# Mutating a minibinder against ribosomal RNA small subunit methyltransferase G

The target was ribosomal RNA small subunit methyltransferase G from Actinomycetes.

Target sequence: MREVAELVFGERLPIAQRFADFLSGPGLDRGLMGPRELPRIWDRHLLNCAVLTELLPIGARVVDIGSGAGLPGLVLACRRPDLRVDLVESLQRRVDFLNEAVELLELGDSVRVVRGRAEDSAVVAEVGSAEWVTARAVAPLDRLVRWCLPLLDVGGSLLAMKGESADQELVEHRTVIKSLGGSAGRLVECGFGVITPPLRVVIIEREKFVRPKKGRVSR

Starting binder: NPFGVTPEQIQEMYDFGLYIFDHGYYREAYYIFWEFFAFAKEDGDKKLMEKFRAKMEESAEKAEQ

Everything said here about structures and binding comes from computational prediction, not from measurement.

## Threonine in place of Phe16

In the binder's first helix, Phe16 lay against the target's Val138, Ala139 and Trp147. With threonine there, the variant ranked worse than the starting design, which remained the current lead. No reliable pose emerged, but threonine was probably too small to cover this nonpolar patch.

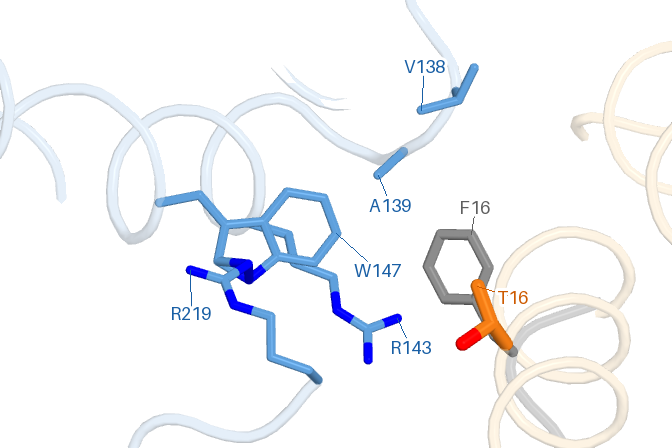
Threonine (orange) in place of Phe16 (gray), with target residues in blue, including Val138, Ala139 and Trp147. Only one of the repeated predictions is pictured each time, with dashes for its possible hydrogen bonds; the text follows the consensus of the predictions, so the two can differ.

## Isoleucine in place of Ala38

Ala38, in the binder's second helix, only grazed the target's Gly31. Isoleucine in its place ranked better and was carried forward. It rested against both Arg30 and Gly31 of the target, suggesting that the larger side chain filled space that alanine had left open.

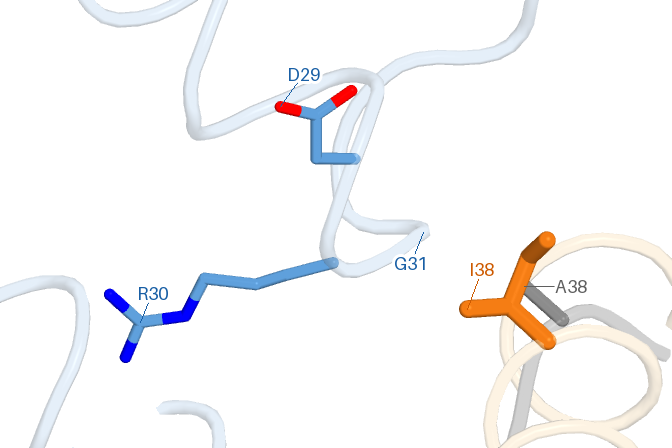
Isoleucine in place of Ala38, near target Asp29, Arg30 and Gly31.

## Asparagine in place of Tyr31, isoleucine in place of Phe39

Two mutations came together in the second helix, where Tyr31 hydrogen-bonded to the target's Glu37 and Phe39 just brushed its Arg93. This variant ranked far better and became the current lead.

Asn31 still touched target Glu37, and Ile39 settled against target Arg93. Smaller side chains may have fitted this polar surface more easily than two aromatic rings. The contacts did not explain the size of the gain, however, and neither mutation could be credited alone.

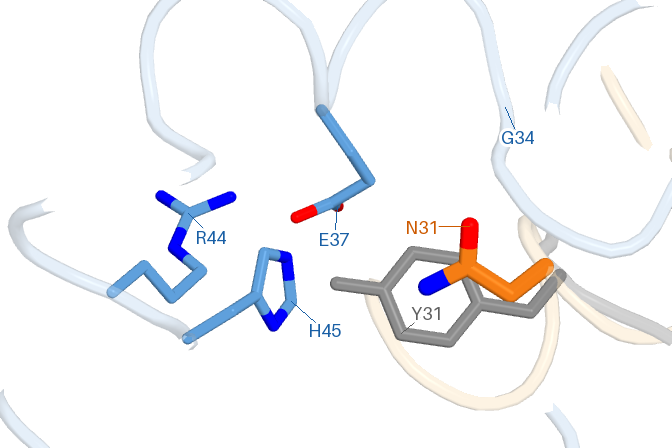
Asparagine in place of Tyr31, near target Gly34, Glu37, Arg44 and His45.

## Phenylalanine in place of Trp34

The binder's Trp34, in the second helix, covered target Leu28, Gly31, Gly34 and Pro35 and hydrogen-bonded to the backbone of Met33. Phenylalanine ranked about the same, so tryptophan stayed. The new ring touched all of these residues without the hydrogen bond, which suggested that aromatic coverage mattered more than that bond.

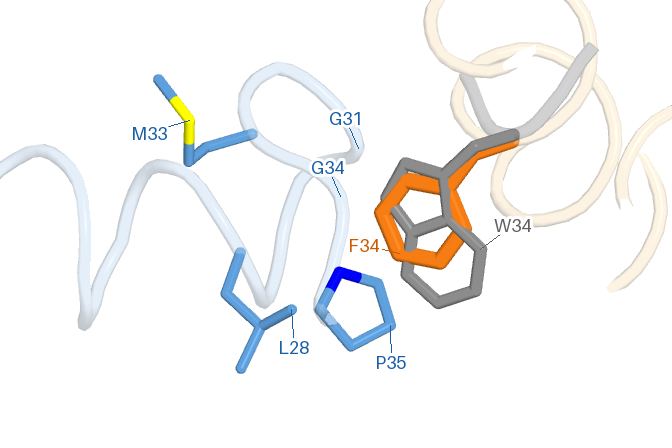
Phenylalanine in place of Trp34, with target Leu28, Gly31, Met33, Gly34 and Pro35.

## Histidine in place of Glu35

Next along the helix, Glu35 sat against the target's Gly31 and formed a salt bridge with its Arg94. The histidine variant ranked far worse and was dropped. It could not be placed on the target with confidence. Histidine is bulky and mostly neutral, so it was probably a poor substitute for a carboxylate facing arginine.

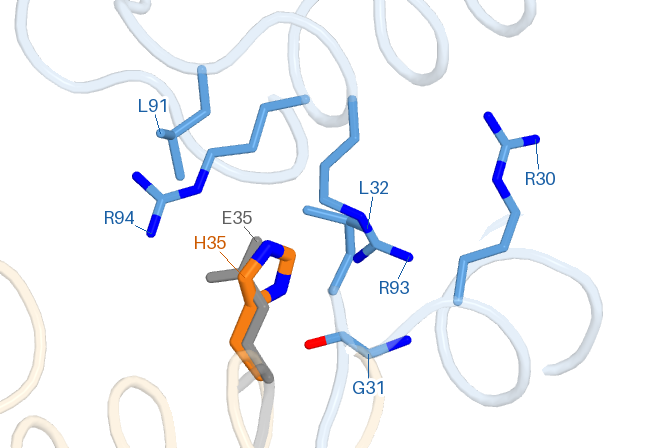
Histidine in place of Glu35, laid onto the earlier design's pose near target Gly31, Arg93 and Arg94.

## Glutamine in place of both Tyr30 and Glu35

Tyr30, also in the second helix, lay on target Gly34 and Arg36 and hydrogen-bonded to the latter's backbone, while Glu35 paired with target Arg94. Glutamine at both positions ranked far worse than the current lead.

Gln30 kept only the contact with Arg36, and Gln35 made a hydrogen bond to Arg94 instead of a salt bridge. Losing the charge was a plausible cause, consistent with the histidine result, but losing the tyrosine may also have contributed.

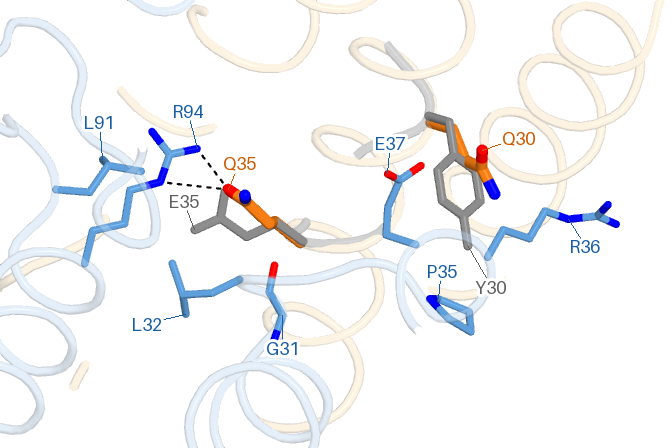
Glutamine in place of Tyr30 and Glu35, near target Gly31, Arg36 and Arg94.

## Proline in place of Glu35

Proline was then put in place of Glu35, the binder's partner for target Arg94. The result ranked far worse and gave no dependable pose. Proline removes the charge and also tends to disrupt a helix, so either effect could have been responsible.

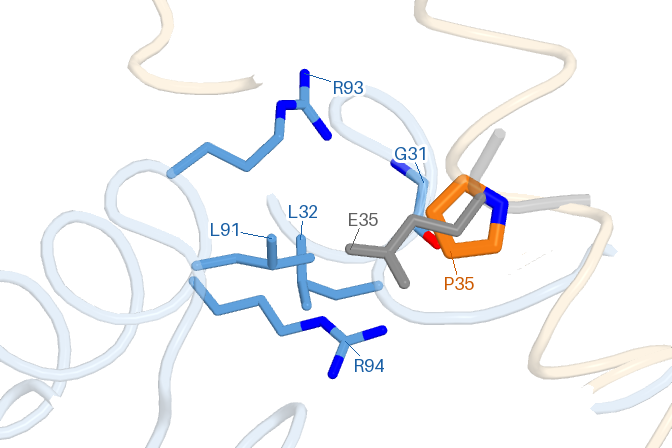
Proline in place of Glu35, laid onto the earlier design's pose near target Gly31 and Arg94.

## Glutamate in place of Ile39

The current lead's Ile39 leaned on the target's Arg93. With glutamate there, the design ranked worse, even though the new side chain formed a salt bridge with that arginine. An exposed ion pair must compete with water, and it may have been worth less than nonpolar contact along the arginine side chain.

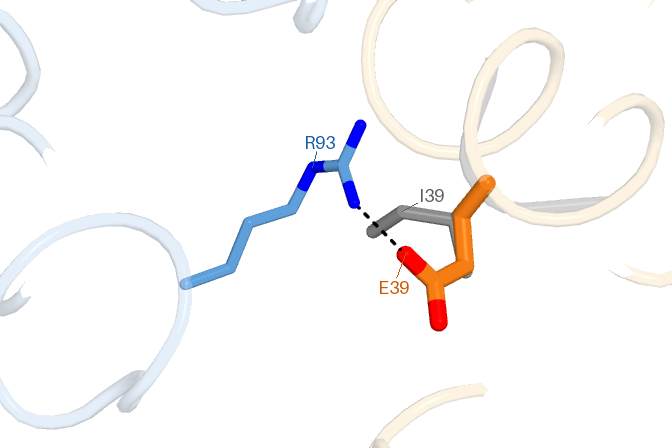
Glutamate in place of Ile39, beside target Arg93.

## Glutamine in place of Arg27

Early in the second helix, Arg27 touched the target's Glu37 and Arg44, bringing two positive charges close together. Glutamine left the ranking essentially unchanged and was not kept. It hydrogen-bonded to target Arg36 and Glu37. Any relief from repulsion by Arg44 may have been offset by lost attraction to Glu37.

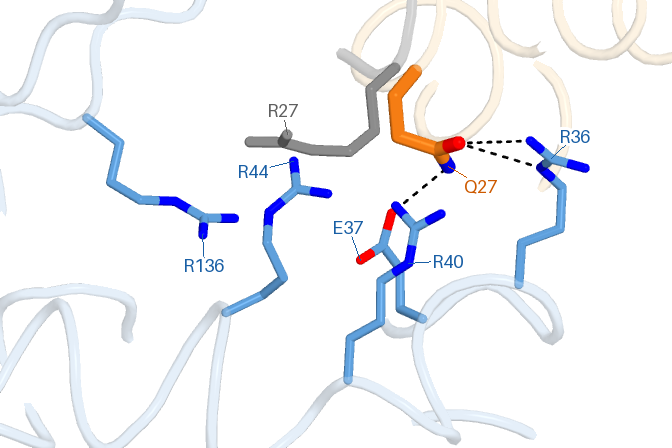
Glutamine in place of Arg27, near target Arg36, Glu37 and Arg44.

## Glutamine in place of Glu12, asparagine in place of Phe16

In the first helix, Glu12 formed salt bridges with target Arg117 and Arg219, while Phe16 rested on target Ala139 and Trp147. Together the two mutations ranked worse.

Gln12 held a hydrogen bond to Arg117, and Asn16 scarcely reached target Arg143. Both charge pairing and nonpolar contact were lost, and their costs could not be separated.

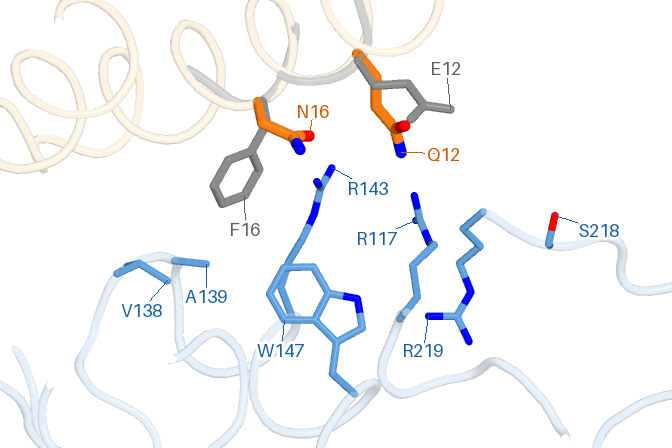
Glutamine in place of Glu12 and asparagine in place of Phe16, near target Arg117, Ala139, Trp147 and Arg219.

## Proline in place of Phe16

This variant exchanged Phe16, the ring against target Ala139 and Trp147, for proline. It ranked worse than the current lead. Pro16 made no lasting contact, and the binder's His23 and Tyr25 both came away from target Pro140. Besides removing the ring, proline may have distorted the first helix.

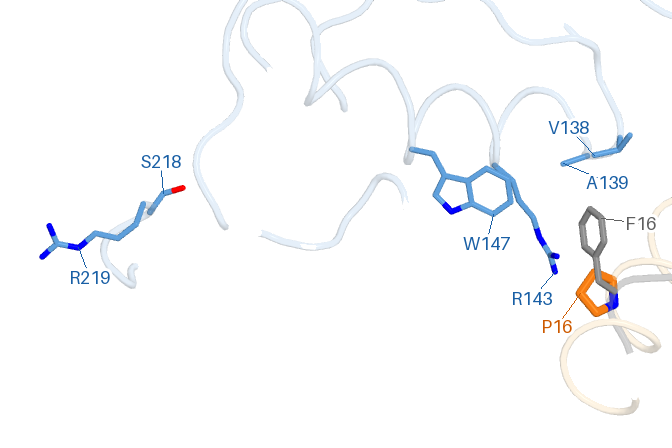
Proline in place of Phe16, near target Ala139, Arg143 and Trp147.

## Serine in place of His23

His23, at the end of the first helix, touched the target's Pro140. Serine ranked about level, and histidine was retained. The smaller residue still reached Pro140, so this contact did not appear to need a ring.

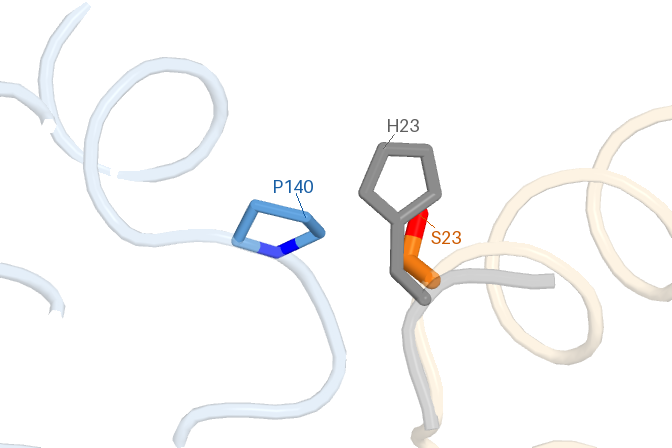
Serine in place of His23, beside target Pro140.

## Serine in place of Phe3

Phe3 lay in the binder's N-terminal loop and had no consistent contact with the target. The serine variant ranked better and became the current lead. Ser3 only skimmed target Arg93, too little to explain the result. Removing a hydrophobic ring that had no partner on the target may have helped.

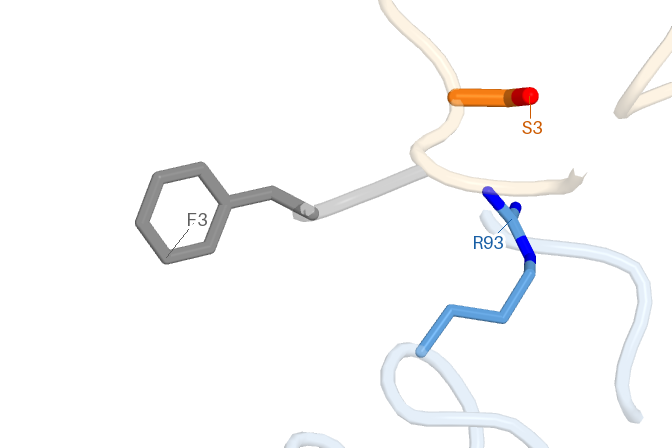
Serine in place of Phe3 near target Arg93, with the old binder laid onto the new pose.

## Glutamine in place of Ile32

Ile32, in the second helix, made only marginal contact with target Arg219. Changing it to glutamine made little difference to the ranking, and isoleucine stayed. Gln32 had an equally faint contact with target Arg94, as might be expected of a position that contributed little to the interface.

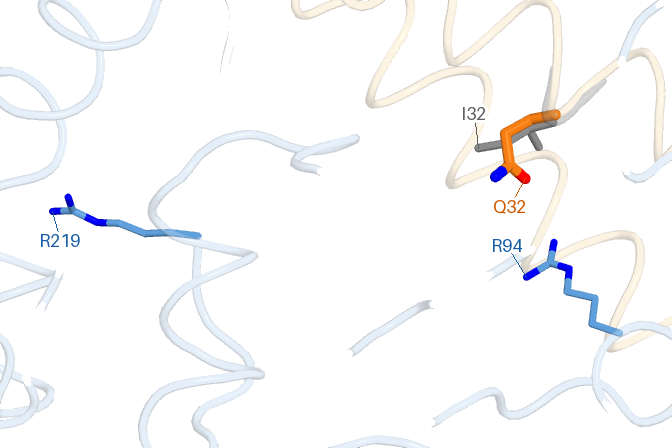
Glutamine in place of Ile32, with target Arg94 and Arg219.

## Isoleucine in place of Glu42

Late in the second helix, Glu42 formed a salt bridge with target Arg93. The isoleucine variant ranked much the same and was not adopted. Ile42 hardly met the arginine, so this salt bridge seemed dispensable, perhaps because it lay open to solvent.

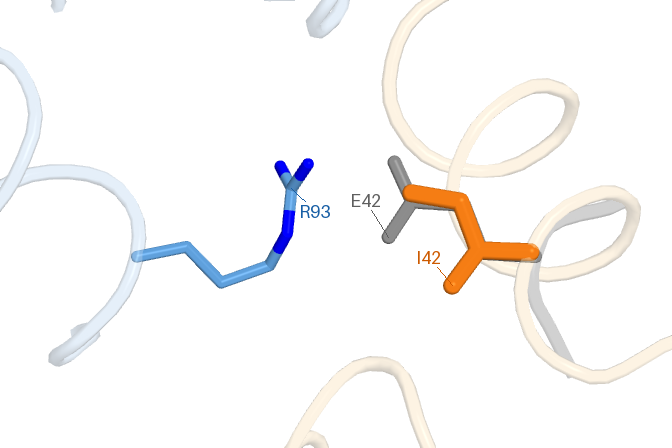
Isoleucine in place of Glu42, beside target Arg93.

## Arginine in place of Ile20

One helical turn beyond Phe16, the binder's Ile20 sat against target Ala139. Arginine here ranked worse. It contacted target Val138 instead and hydrogen-bonded to its backbone. That bond probably did not repay the cost of putting a long, charged side chain on a nonpolar patch.

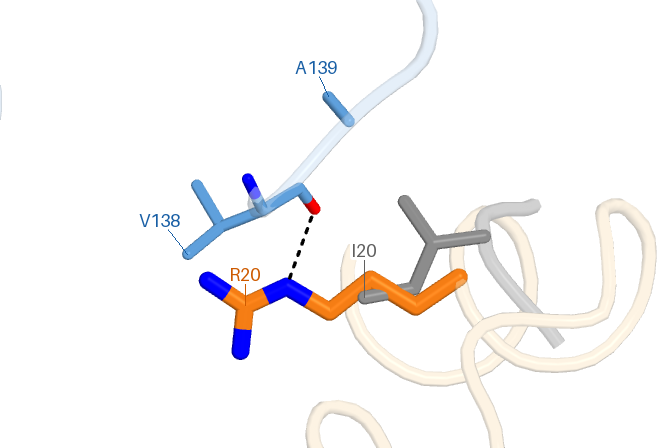
Arginine in place of Ile20, near target Val138 and Ala139.

## Proline in place of Phe16, leucine in place of Ile20

In the current lead, Phe16 touched target Ala139, Trp147 and Arg219, and Ile20 shared the contact with Ala139. Mutating both gave a variant that ranked far worse.

Pro16 found no stable partner, Leu20 shifted to target Val138, and the binder's Tyr25 lost contact with target Val138 and Ala139. Proline alone had already hurt an earlier lead. Leucine may have added to the damage, but it was never tested by itself.

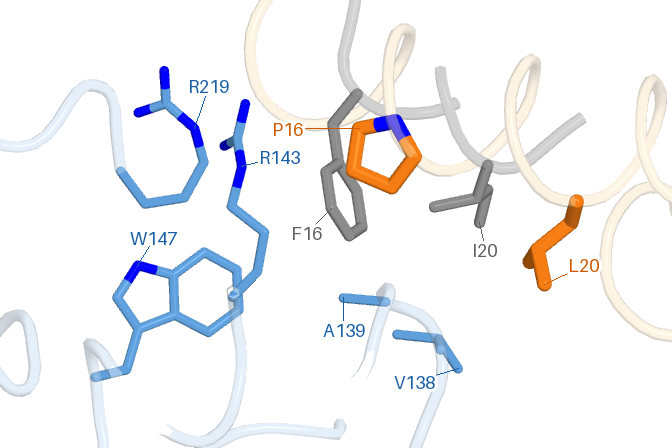
Proline in place of Phe16 and leucine in place of Ile20, near target Val138, Ala139 and Trp147.

## Glycine in place of Glu64

Glu64, at the end of the third helix, formed a salt bridge with target Arg36. The ranking hardly moved with glycine, and glutamate was kept. Gly64 made no persistent contact, suggesting that an ion pair so near the binder's terminus added little.

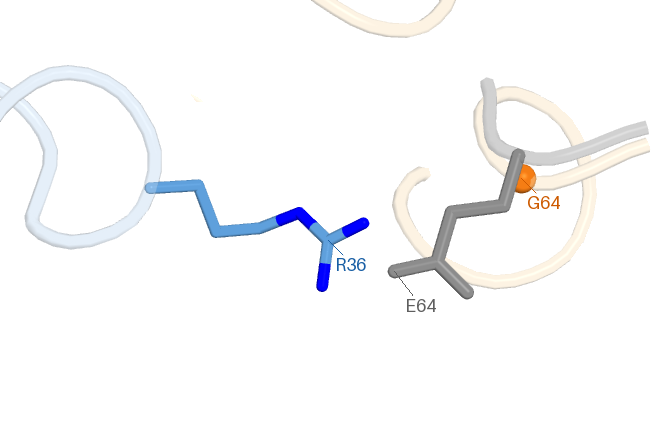
Glycine in place of Glu64, with target Arg36.

## What the predictions favor

The best design carried serine in place of Phe3, asparagine in place of Tyr31, isoleucine in place of Ala38 and isoleucine in place of Phe39. It ranked far better than the start, and its interface was predicted with confidence.

Final binder: NPSGVTPEQIQEMYDFGLYIFDHGYYREAYNIFWEFFIIAKEDGDKKLMEKFRAKMEESAEKAEQ

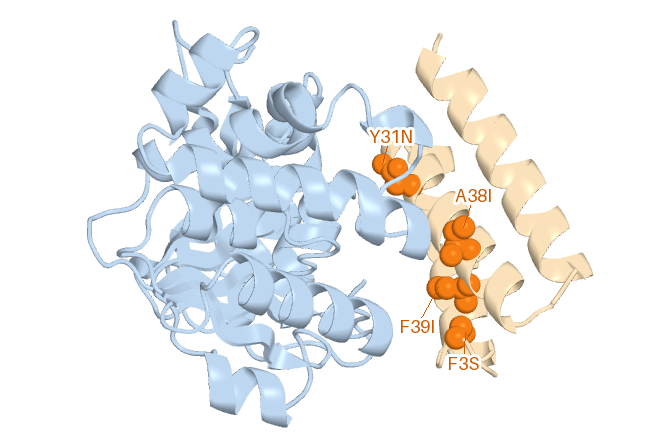
The final complex, with the target pale blue, the binder pale orange and the side chains that differ from the start as orange spheres.

On the binder's first helix, the predictions favored nonpolar side chains: Phe16 against the target's Ala139 and Trp147, with Ile20 beside it. On the second helix, they favored glutamate at 35 facing target Arg94, and isoleucine at 38 against target Arg30 and Gly31. Either tryptophan or phenylalanine served at 34. Asn31 and Ile39, facing target Glu37 and Arg93, were preferred as a pair over aromatic residues, and serine was preferred at loop position 3.

Binder positions 23, 27, 32, 42 and 64 each tolerated the one substitution tried. The changes to avoid were polar or charged residues at 16 and 20, proline at 16 or 35, loss of the carboxylate at 35, and trading the nonpolar contact at 39 for a salt bridge.